# Minibinder variants against a bacterial radical SAM domain protein

The target is a bacterial radical SAM domain protein, possibly a single domain of it. The site lies near the C-terminal end of the sequence and comprises a short strand, nearby loops and helical segments.

Target sequence: MHFHGPIIRPQTDADSLFIEVTAGCSHNACTFCNFYKDTPFMVAPLSQIEEDLKEAKREWPNAKSIWASGGNPFVLSTEKQIAVWDLMKKYYPDARISTYATISDFKQKSVEDIKKIKAHGLDEIMIGIETGDDDVLSFVNKGYTAQDILDAGKKMDEAGITYRMIYLGGLAGKGKLVESAKKSAQIFNQIHPYYMMLTNVSVLPGTKLYNQMQAGEWTEATEKERIEEIRTLIAELNIPITINSGTSTSSVRFEVTLPQEKEQILSELDKTIDQFDEQTEAALAQWRHSMRAV

Starting design, an 82-residue minibinder: GRKRARLQAILQDGDKVILVLLVFRPGTTFSYPKGVSVDLRNGDQRRVFERILRAWRRVQRHPDRRLRFTIDYADYEIEISN

Predicted structure:
């Protein structure tokens, strides 16, 4: 899982305290990511978490939000999660607790499990969905399908837990981004994230995607086409949601709330696409290719 | 007036330089990308670039610094920050 810079948080997340709960990623097979390649999956012992919370309480006694750090701490069993959340609430009884999940983490958790987890203090989940396009999900080896996204969304809605999502643009490849955005929007219109972090793929040396590109199995889209993908995704979305594009990989930057700002953002994206020239394309492509981390 | 932008990157290939700008849309949260060329064979443009490059390097060493620079020949006011 990549963090494309600071997670843009509601004002209540501005002072988030990060506590390690897991290291590495339990899946660790996505073709576009090498962040956890050399980090074995591990779970921090409760004794370590408590030591870190004691230290944090001395240094930031008034922290109002805690982020349980790791690739996907939500993979932990219901019992292990409860122990972690109870421990965090012992030191910070009024803090909001957020963590990361993958869609696959919901396959082994019932609605009742998620209700119990919420009751013990987990307030929200950030989910690296990436895409709702089954062909792309399979190509990048995410380990789940668009139907699994729908099933997880239903469980979260029934449990009443709040969630955010990450969209990763560019994954479908050259000539396929607009159609893929339509497929993703069709899935996202059936779930209820309150916030979308809009990101874009940079093909880093050392990833399988880089090797696939070099072998001609996948072709990187133009920077203009990446913006057309964003325009299409937003145009096809019909849910109330705040969308932020503002990471280190973002060529266009904005924060808008749908449906109220939909016409405005589509107008700005159309102007950007209409004025997009060859010099800007070449410069952005070179900028993206110079990246070594995201 | 001049368009306001933030310097995203500096790209150089021999005598051709392109500044990657994030151009601010006033009254919104929106910024869009623009490549602005610098021709190092033009003495005035080369001097402008050398000042920008020094400011860019200074900000990288001192990440709390914000420097503003005018690119008169392309009608931009740019912020150089980390």
């Amino acid at each position: 899982m990549h963090f494309h810079g600071p997670i843009i948080r509601p004002q209540t997340d501005a002072d988030s305290l990060f506590i390690e709960v897991t290291a590495g990623c339990s899946h660790n097979a996505c073709t576009f990511c090498n962040f956890y390649k050399d980090t074995p999956f591990m779970v921090a012992p409760l004794s370590q978490i408590e030591e870190d919370l004691k230290e944090a309480k001395r240094e930031w006694p008034n922290a109002k939000s805690i982020w349980a750090s790791g690739g996907n701490p939500f993979v932990l069993s219901t019992e292990k999660q409860i122990a972690v959340w109870d421990l965090m609430k012992k030191y910070y009884p009024d803090a909001r607790i957020s963590t990361y999940a993958t869609i696959s983490d919901f396959k082994q958790k019932s609605v009742e499990d998620i209700k119990k987890i919420k009751a013990h203090g987990l307030d929200e989940i950030m989910i690296g969905i990436e895409t709702g396009d089954d062909d792309v999900l399979s190509f990048v080896n995410k380990g789940y399908t668009a139907q699994d996204i729908l099933d997880a969304g239903k469980k979260m809605d029934e449990a009443g837990i709040t969630y955010r999502m990450i969209y990763l643009g560019g994954l479908a490849g050259k000539g396929k981004l607009v159609e893929s955005a339509k497929k993703s929007a069709q899935i996202f219109n059936q779930i209820h994230p309150y916030y979308m972090m809009l990101t874009n793929v940079s093909v880093l040396p050392g990833t399988k995607l880089y090797n696939q590109m070099q072998a001609g199995e996948w072709t990187e889209a133009t920077e203009k086409e990446r913006i057309e993908e964003i325009r299409t995704l937003i145009a096809e979305l019909n849910i109330p949601i705040t969308i932020n594009s503002g990471t280190s990989t973002s060529s266009v930057r904005f924060e808008v709330t749908l449906p109220q700002e939909k016409e405005q953002i589509l107008s700005e994206l159309d102007k950007t696409i209409d004025q997009f020239d060859e010099q800007t394309e070449a410069a952005l492509a070179q900028w993206r290719h110079s990246m070594r981390a995201v | 007036g001049r368009k306001r932008a933030r310097l995203q990157a500096i790209l150089q290939d021999g005598d051709k330089v392109i500044l990657v700008l994030l151009v601010f849309r006033p009254g919104t949260t929106f910024s869009y990308p623009k490549g602005v060329s610098v021709d190092l064979r033009n003495g005035d443009q080369r001097r402008v670039f050398e000042r920008i490059l020094r400011a860019w390097r200074r900000v990288q060493r001192h990440p709390d610094r914000r420097l503003r620079f005018t690119i008169d020949y392309a009608d931009y006011e740019i912020e150089i920050s980390n």

All structures and outcomes here come from computation, not from experiment. Residues numbered 250 and above are the target's, and those up to 82 are the binder's.

At the start, binder Ser31 pairs backbone to backbone with target Arg253, while Phe30 and Pro33 lie against the target on either side. Binder strands 1 and 2 cover the target helix around Ala283 and Trp287. Each trial modifies the baseline, meaning the best design so far, and is compared with it.

Trial 1. What G35S produces is tighter predicted binding. Gly35, in strand 3, hydrogen-bonds to target Gln279 and Thr280 through its backbone, whereas serine offers a side-chain hydrogen bond to Gln279. Elsewhere, the salt bridge from Lys34 to target Asp277 is lost, and Arg25 comes near the like-charged Lys271. Replacing glycine may add contact surface or steady the strand. G35S enters the baseline.

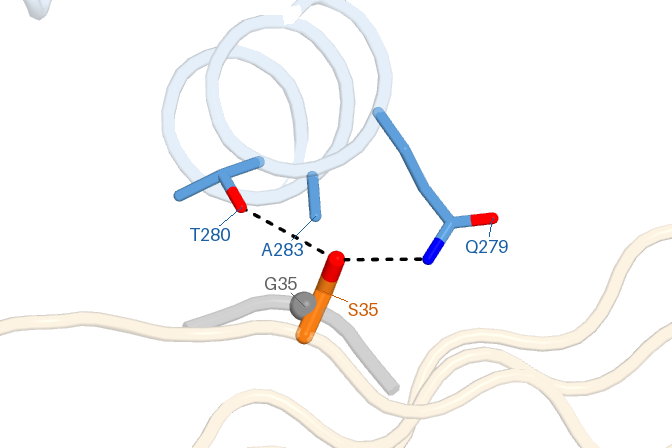
G35S beside target Gln279, Thr280 and Ala283, with the old side chain gray, the new one orange and target residues blue. Dashes in these pictures mark polar contacts in a single prediction; the description keeps to bonds found in a majority of the models.

Trial 2. S35N likely makes the binder neither tighter nor looser in the model. Asparagine gives up the hydrogen bond to target Gln279 and only grazes that helix, while Gln8 gains a bond to the Ser250 backbone. The serine bond therefore seems dispensable, although Ser35 stays in the baseline.

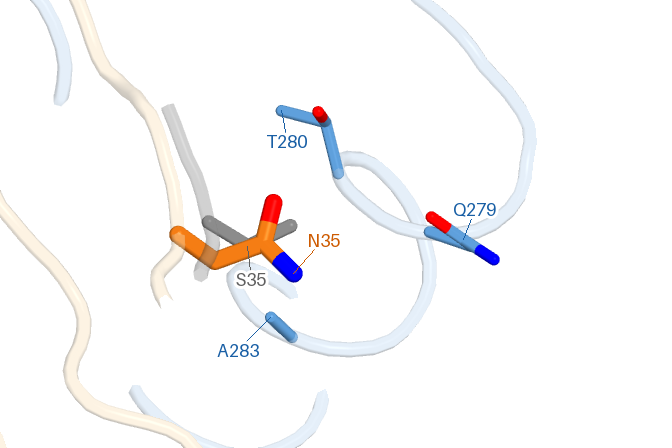
S35N with target Gln279, Thr280 and Ala283.

Trial 3. Variant A9L is predicted to be strongly affinity-lowering. Both side chains at this strand 1 position touch target Trp287, but with leucine, Gln8 loses its contact with Trp287 and Val20 its contact with Ala283. The extra bulk may wedge the binder's sheet away from the helix. Ala9 is kept.

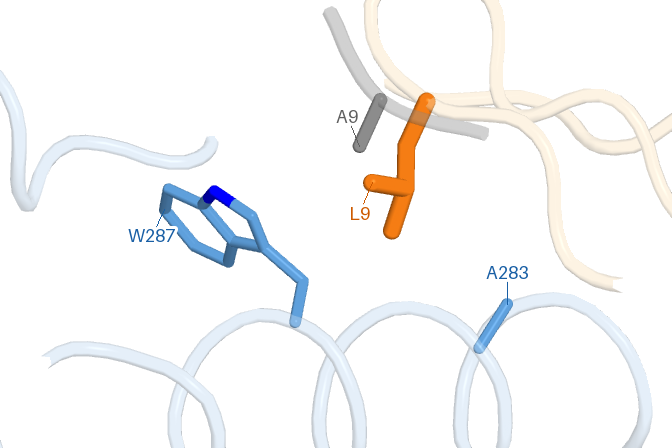
A9L with target Ala283 and Trp287.

Trial 4. Introducing I18D and S35T keeps the computed affinity about level. In strand 2, Asp18 replaces a faint contact with target Ala283 by a hydrogen bond to Gln279, while Thr35 rests against Gln279 without serine's bond. The changes may offset each other, and neither is retained.

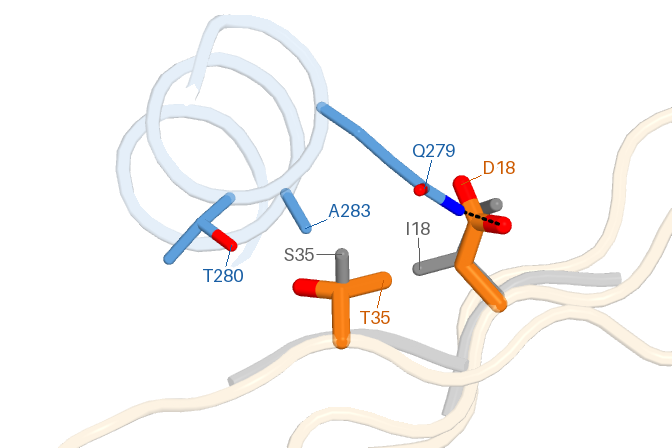
I18D and S35T with target Gln279, Thr280 and Ala283.

Trial 5. What V20I and L22N produce together is tighter modelled binding. In strand 2, Val20 touches only target Ala283, whereas isoleucine also reaches Leu284 and Trp287. Asn22 meets Arg253 more lightly than leucine does, and the Lys34 salt bridge returns. Fuller coverage of the nonpolar helix face is a plausible cause, but neither substitution is tested alone. Both join the baseline.

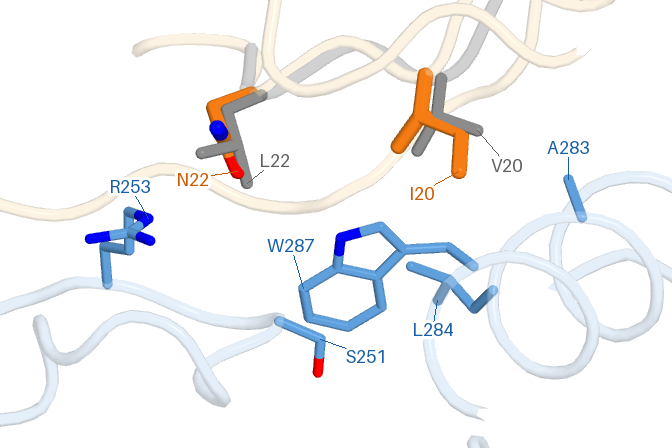
V20I and L22N with target Ser251, Arg253, Ala283, Leu284 and Trp287.

Trial 6. L53R is expected to make the design a tighter binder than the baseline. Position 53 lies in binder helix 1, where neither leucine nor arginine makes lasting contact with the target, so the contacts do not explain the gain. L53R is carried forward.

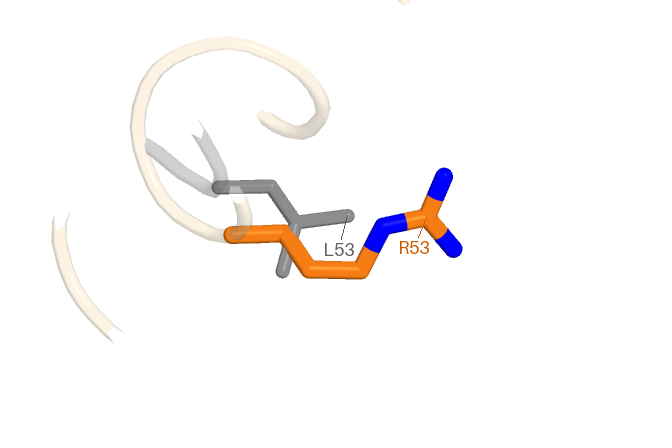
L53R, with no target residue near enough to be drawn.

Trial 7. Variant S35L is modelled as affinity-preserving. Leucine trades serine's hydrogen bonds to target Gln279 and Thr280 for packing against those residues and Ala283. That packing may also make up for contacts lost by Tyr32, Pro33 and Lys34. The baseline is unchanged.

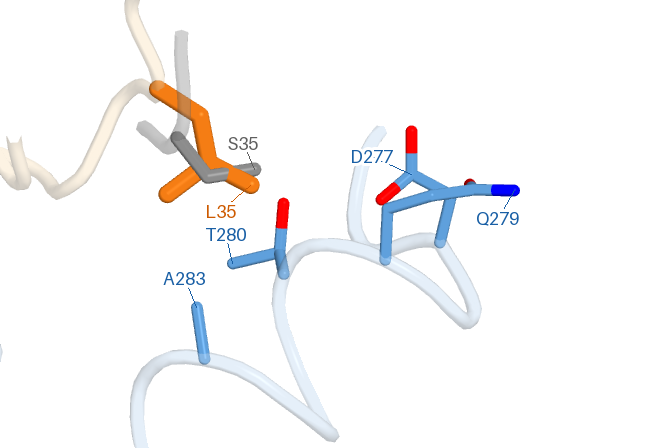
S35L with target Asp277, Gln279, Thr280 and Ala283.

Trial 8. Introducing Q8K and T29N leaves the predicted affinity much as it is. Lys8 remains against target Trp287 and adds a hydrogen bond to the Ser250 backbone, a gain perhaps cancelled by its closeness to the positive Arg253. Asn29, like threonine, bonds to the Glu255 backbone. Neither is adopted.

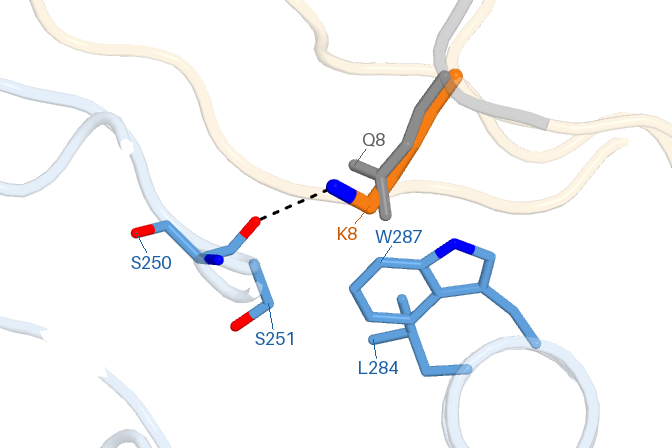
Q8K with target Ser250, Ser251, Leu284 and Trp287.

Trial 9. What I20E produces is far weaker computed binding. Glutamate still touches target Leu284 and Trp287 and even bonds to the Leu284 backbone, but it loses Ala283. Stripping water from a carboxylate at this nonpolar patch probably costs more than the bond returns. Ile20 stays.

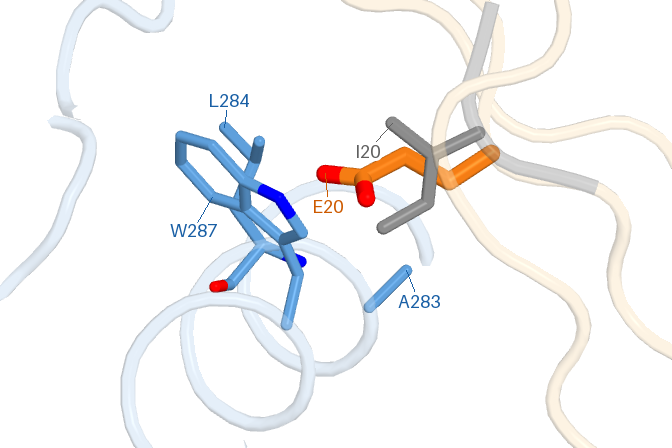
I20E with target Ala283, Leu284 and Trp287.

Trial 10. I18M with F30M is predicted to make the binder neither tighter nor looser. Met18 settles against target Gln279, which isoleucine only brushes. In the loop, Met30 retains phenylalanine's contacts with Val252, Phe254, Glu268 and Leu269 but misses Ile265. A flexible hydrophobic chain appears able to stand in for the ring, at least in this pairing. The baseline stands.

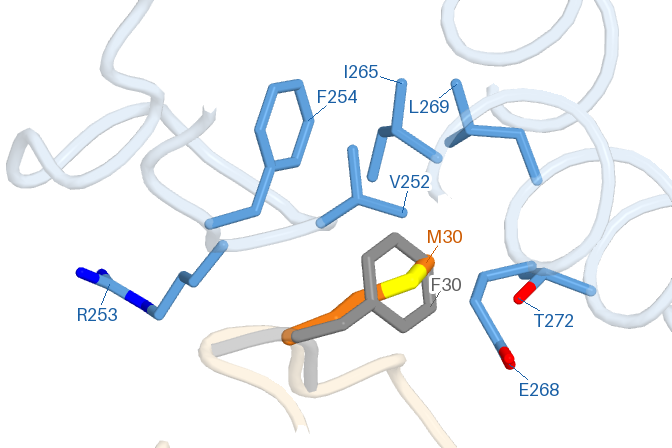
F30M with target residues including Val252, Phe254, Ile265, Glu268 and Leu269.

Trial 11. The variant with T29W and S31T is computed to be affinity-lowering. Trp29 loses the hydrogen bond to the target's Glu255 backbone and hardly reaches Arg253, while Thr31 preserves the backbone pairing with Arg253. The missing bond at position 29 is a likely cause, though the two substitutions are not separated. Both are dropped.

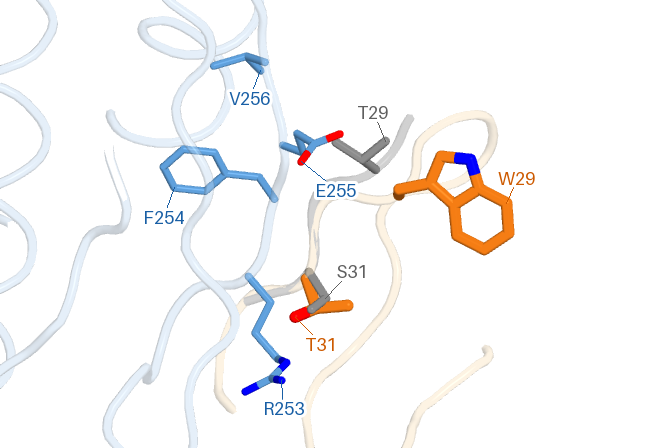
T29W and S31T with target Arg253, Phe254, Glu255 and Val256.

Trial 12. Introducing I20L maintains the expected affinity. Leucine covers target Ala283, Leu284 and Trp287 just as isoleucine does, which suggests that nonpolar bulk matters more here than the position of the branch. Ile20 remains.

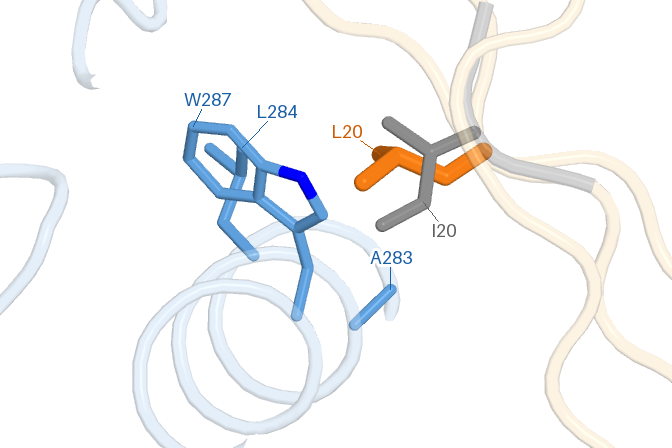
I20L with target Ala283, Leu284 and Trp287.

Trial 13. What I18Y and S31W produce is essentially unaltered predicted binding. Tyr18 makes firmer contact with target Gln279, and Trp31 lies against Arg253 while keeping the backbone pairing. Ser35 loses a hydrogen bond to Thr280. There seems to be room for large rings at both positions without net benefit, and neither is kept.

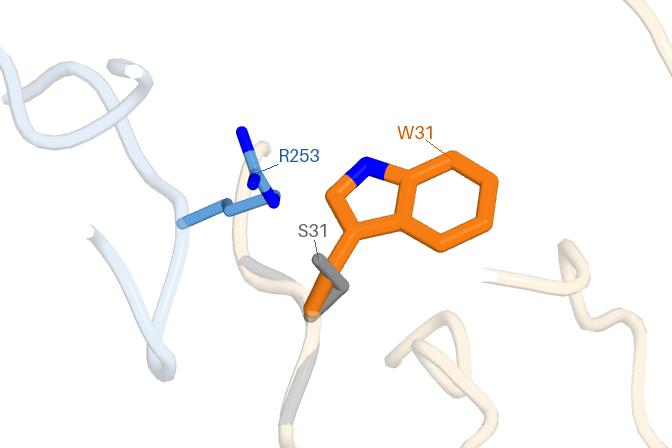
S31W with target Arg253.

Trial 14. K34M likely leaves the modelled binder about as tight as the baseline. Methionine cannot form lysine's salt bridge with target Asp277 and only skims Gln275 and Thr280. The bridge apparently contributes little, as is common where water competes for the charges. Lys34 is retained.

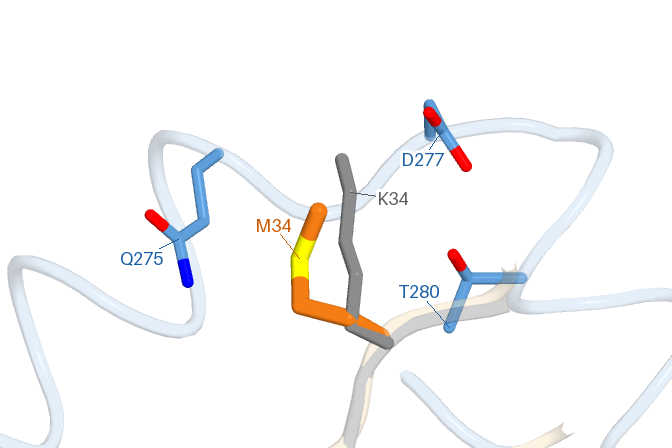
K34M with target Gln275, Asp277 and Thr280.

Trial 15. Variant F30Y is predicted to be affinity-preserving. Tyrosine keeps all of phenylalanine's packing and adds hydrogen bonds to target Thr272 and the Glu268 backbone. These may only repay the cost of taking the hydroxyl out of water. Phe30 stays.

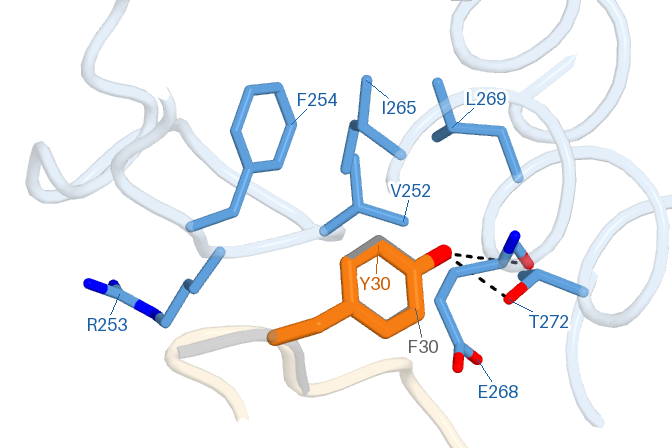
F30Y with target residues including Val252, Phe254, Glu268 and Thr272.

Trial 16. Introducing S35L and V36H keeps the computed affinity about the same. Leu35 again swaps hydrogen bonds for packing on target Gln279, Thr280 and Ala283, and His36 loses valine's marginal contact with Gln279. Ile20, Pro33 and Lys34 also shed contacts, possibly balanced by the leucine. Neither substitution is carried forward.

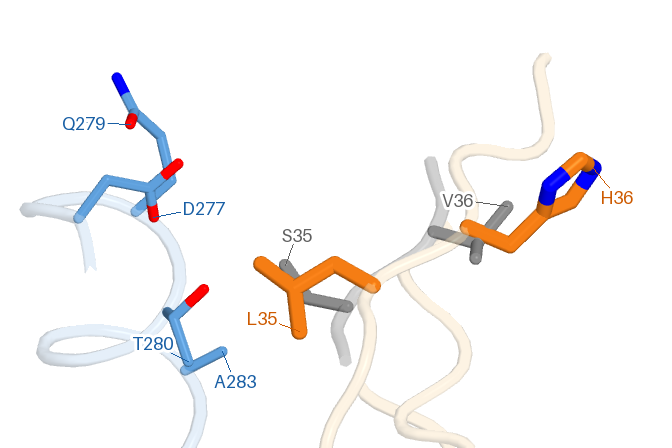
S35L and V36H with target Asp277, Gln279, Thr280 and Ala283.

Trial 17. What V36H produces alone is unaltered binding in the model. Valine and histidine both scarcely reach target Gln279, suggesting that this strand 3 position is peripheral. Val36 is kept.

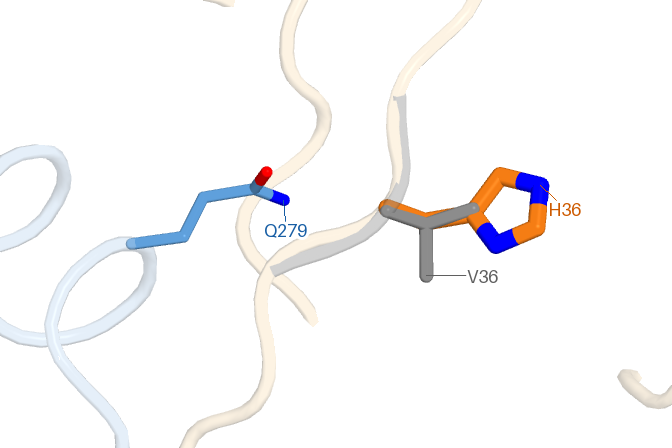
V36H with target Gln279.

The best design overall carries G35S, V20I, L22N and L53R. It is predicted to bind far better than the starting design, and its interface is modelled with confidence.

Final sequence: GRKRARLQAILQDGDKVILILNVFRPGTTFSYPKSVSVDLRNGDQRRVFERIRRAWRRVQRHPDRRLRFTIDYADYEIEISN

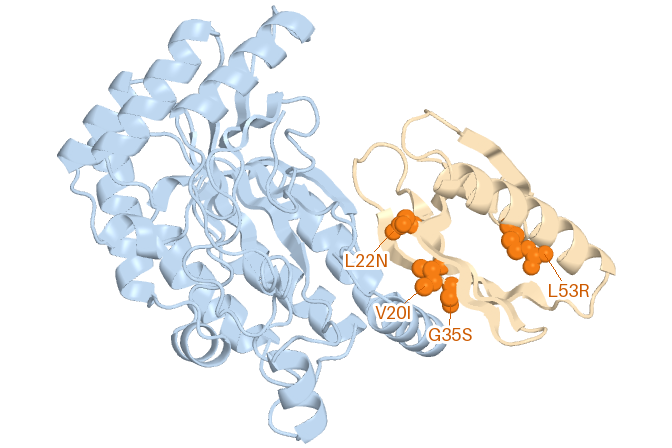
The final complex, with the target pale blue, the binder pale orange and side chains that differ from the start as orange spheres.

The predictions favor a binder that covers two nonpolar patches and hydrogen-bonds along the target's strand. Target Ala283, Leu284 and Trp287 suit isoleucine or leucine at binder position 20, supported by Leu11 and a small Ala9. The pocket around target Val252, Phe254 and Leu269 takes a large, mostly nonpolar residue at position 30: phenylalanine, tyrosine or, alongside Met18, methionine. Along the strand, the favored designs keep the backbone pairing at 31 and a small hydrogen-bonding side chain at 29.

At position 35, serine is favored over glycine, and asparagine and leucine do about as well as serine. Positions 18, 34 and 36 tolerate the substitutions tried. Asn22 is favored in combination with Ile20, and Arg53 for no reason evident at the interface. The predictions argue most strongly against a negative charge at 20 and added bulk at 9, and also against tryptophan at 29 paired with threonine at 31.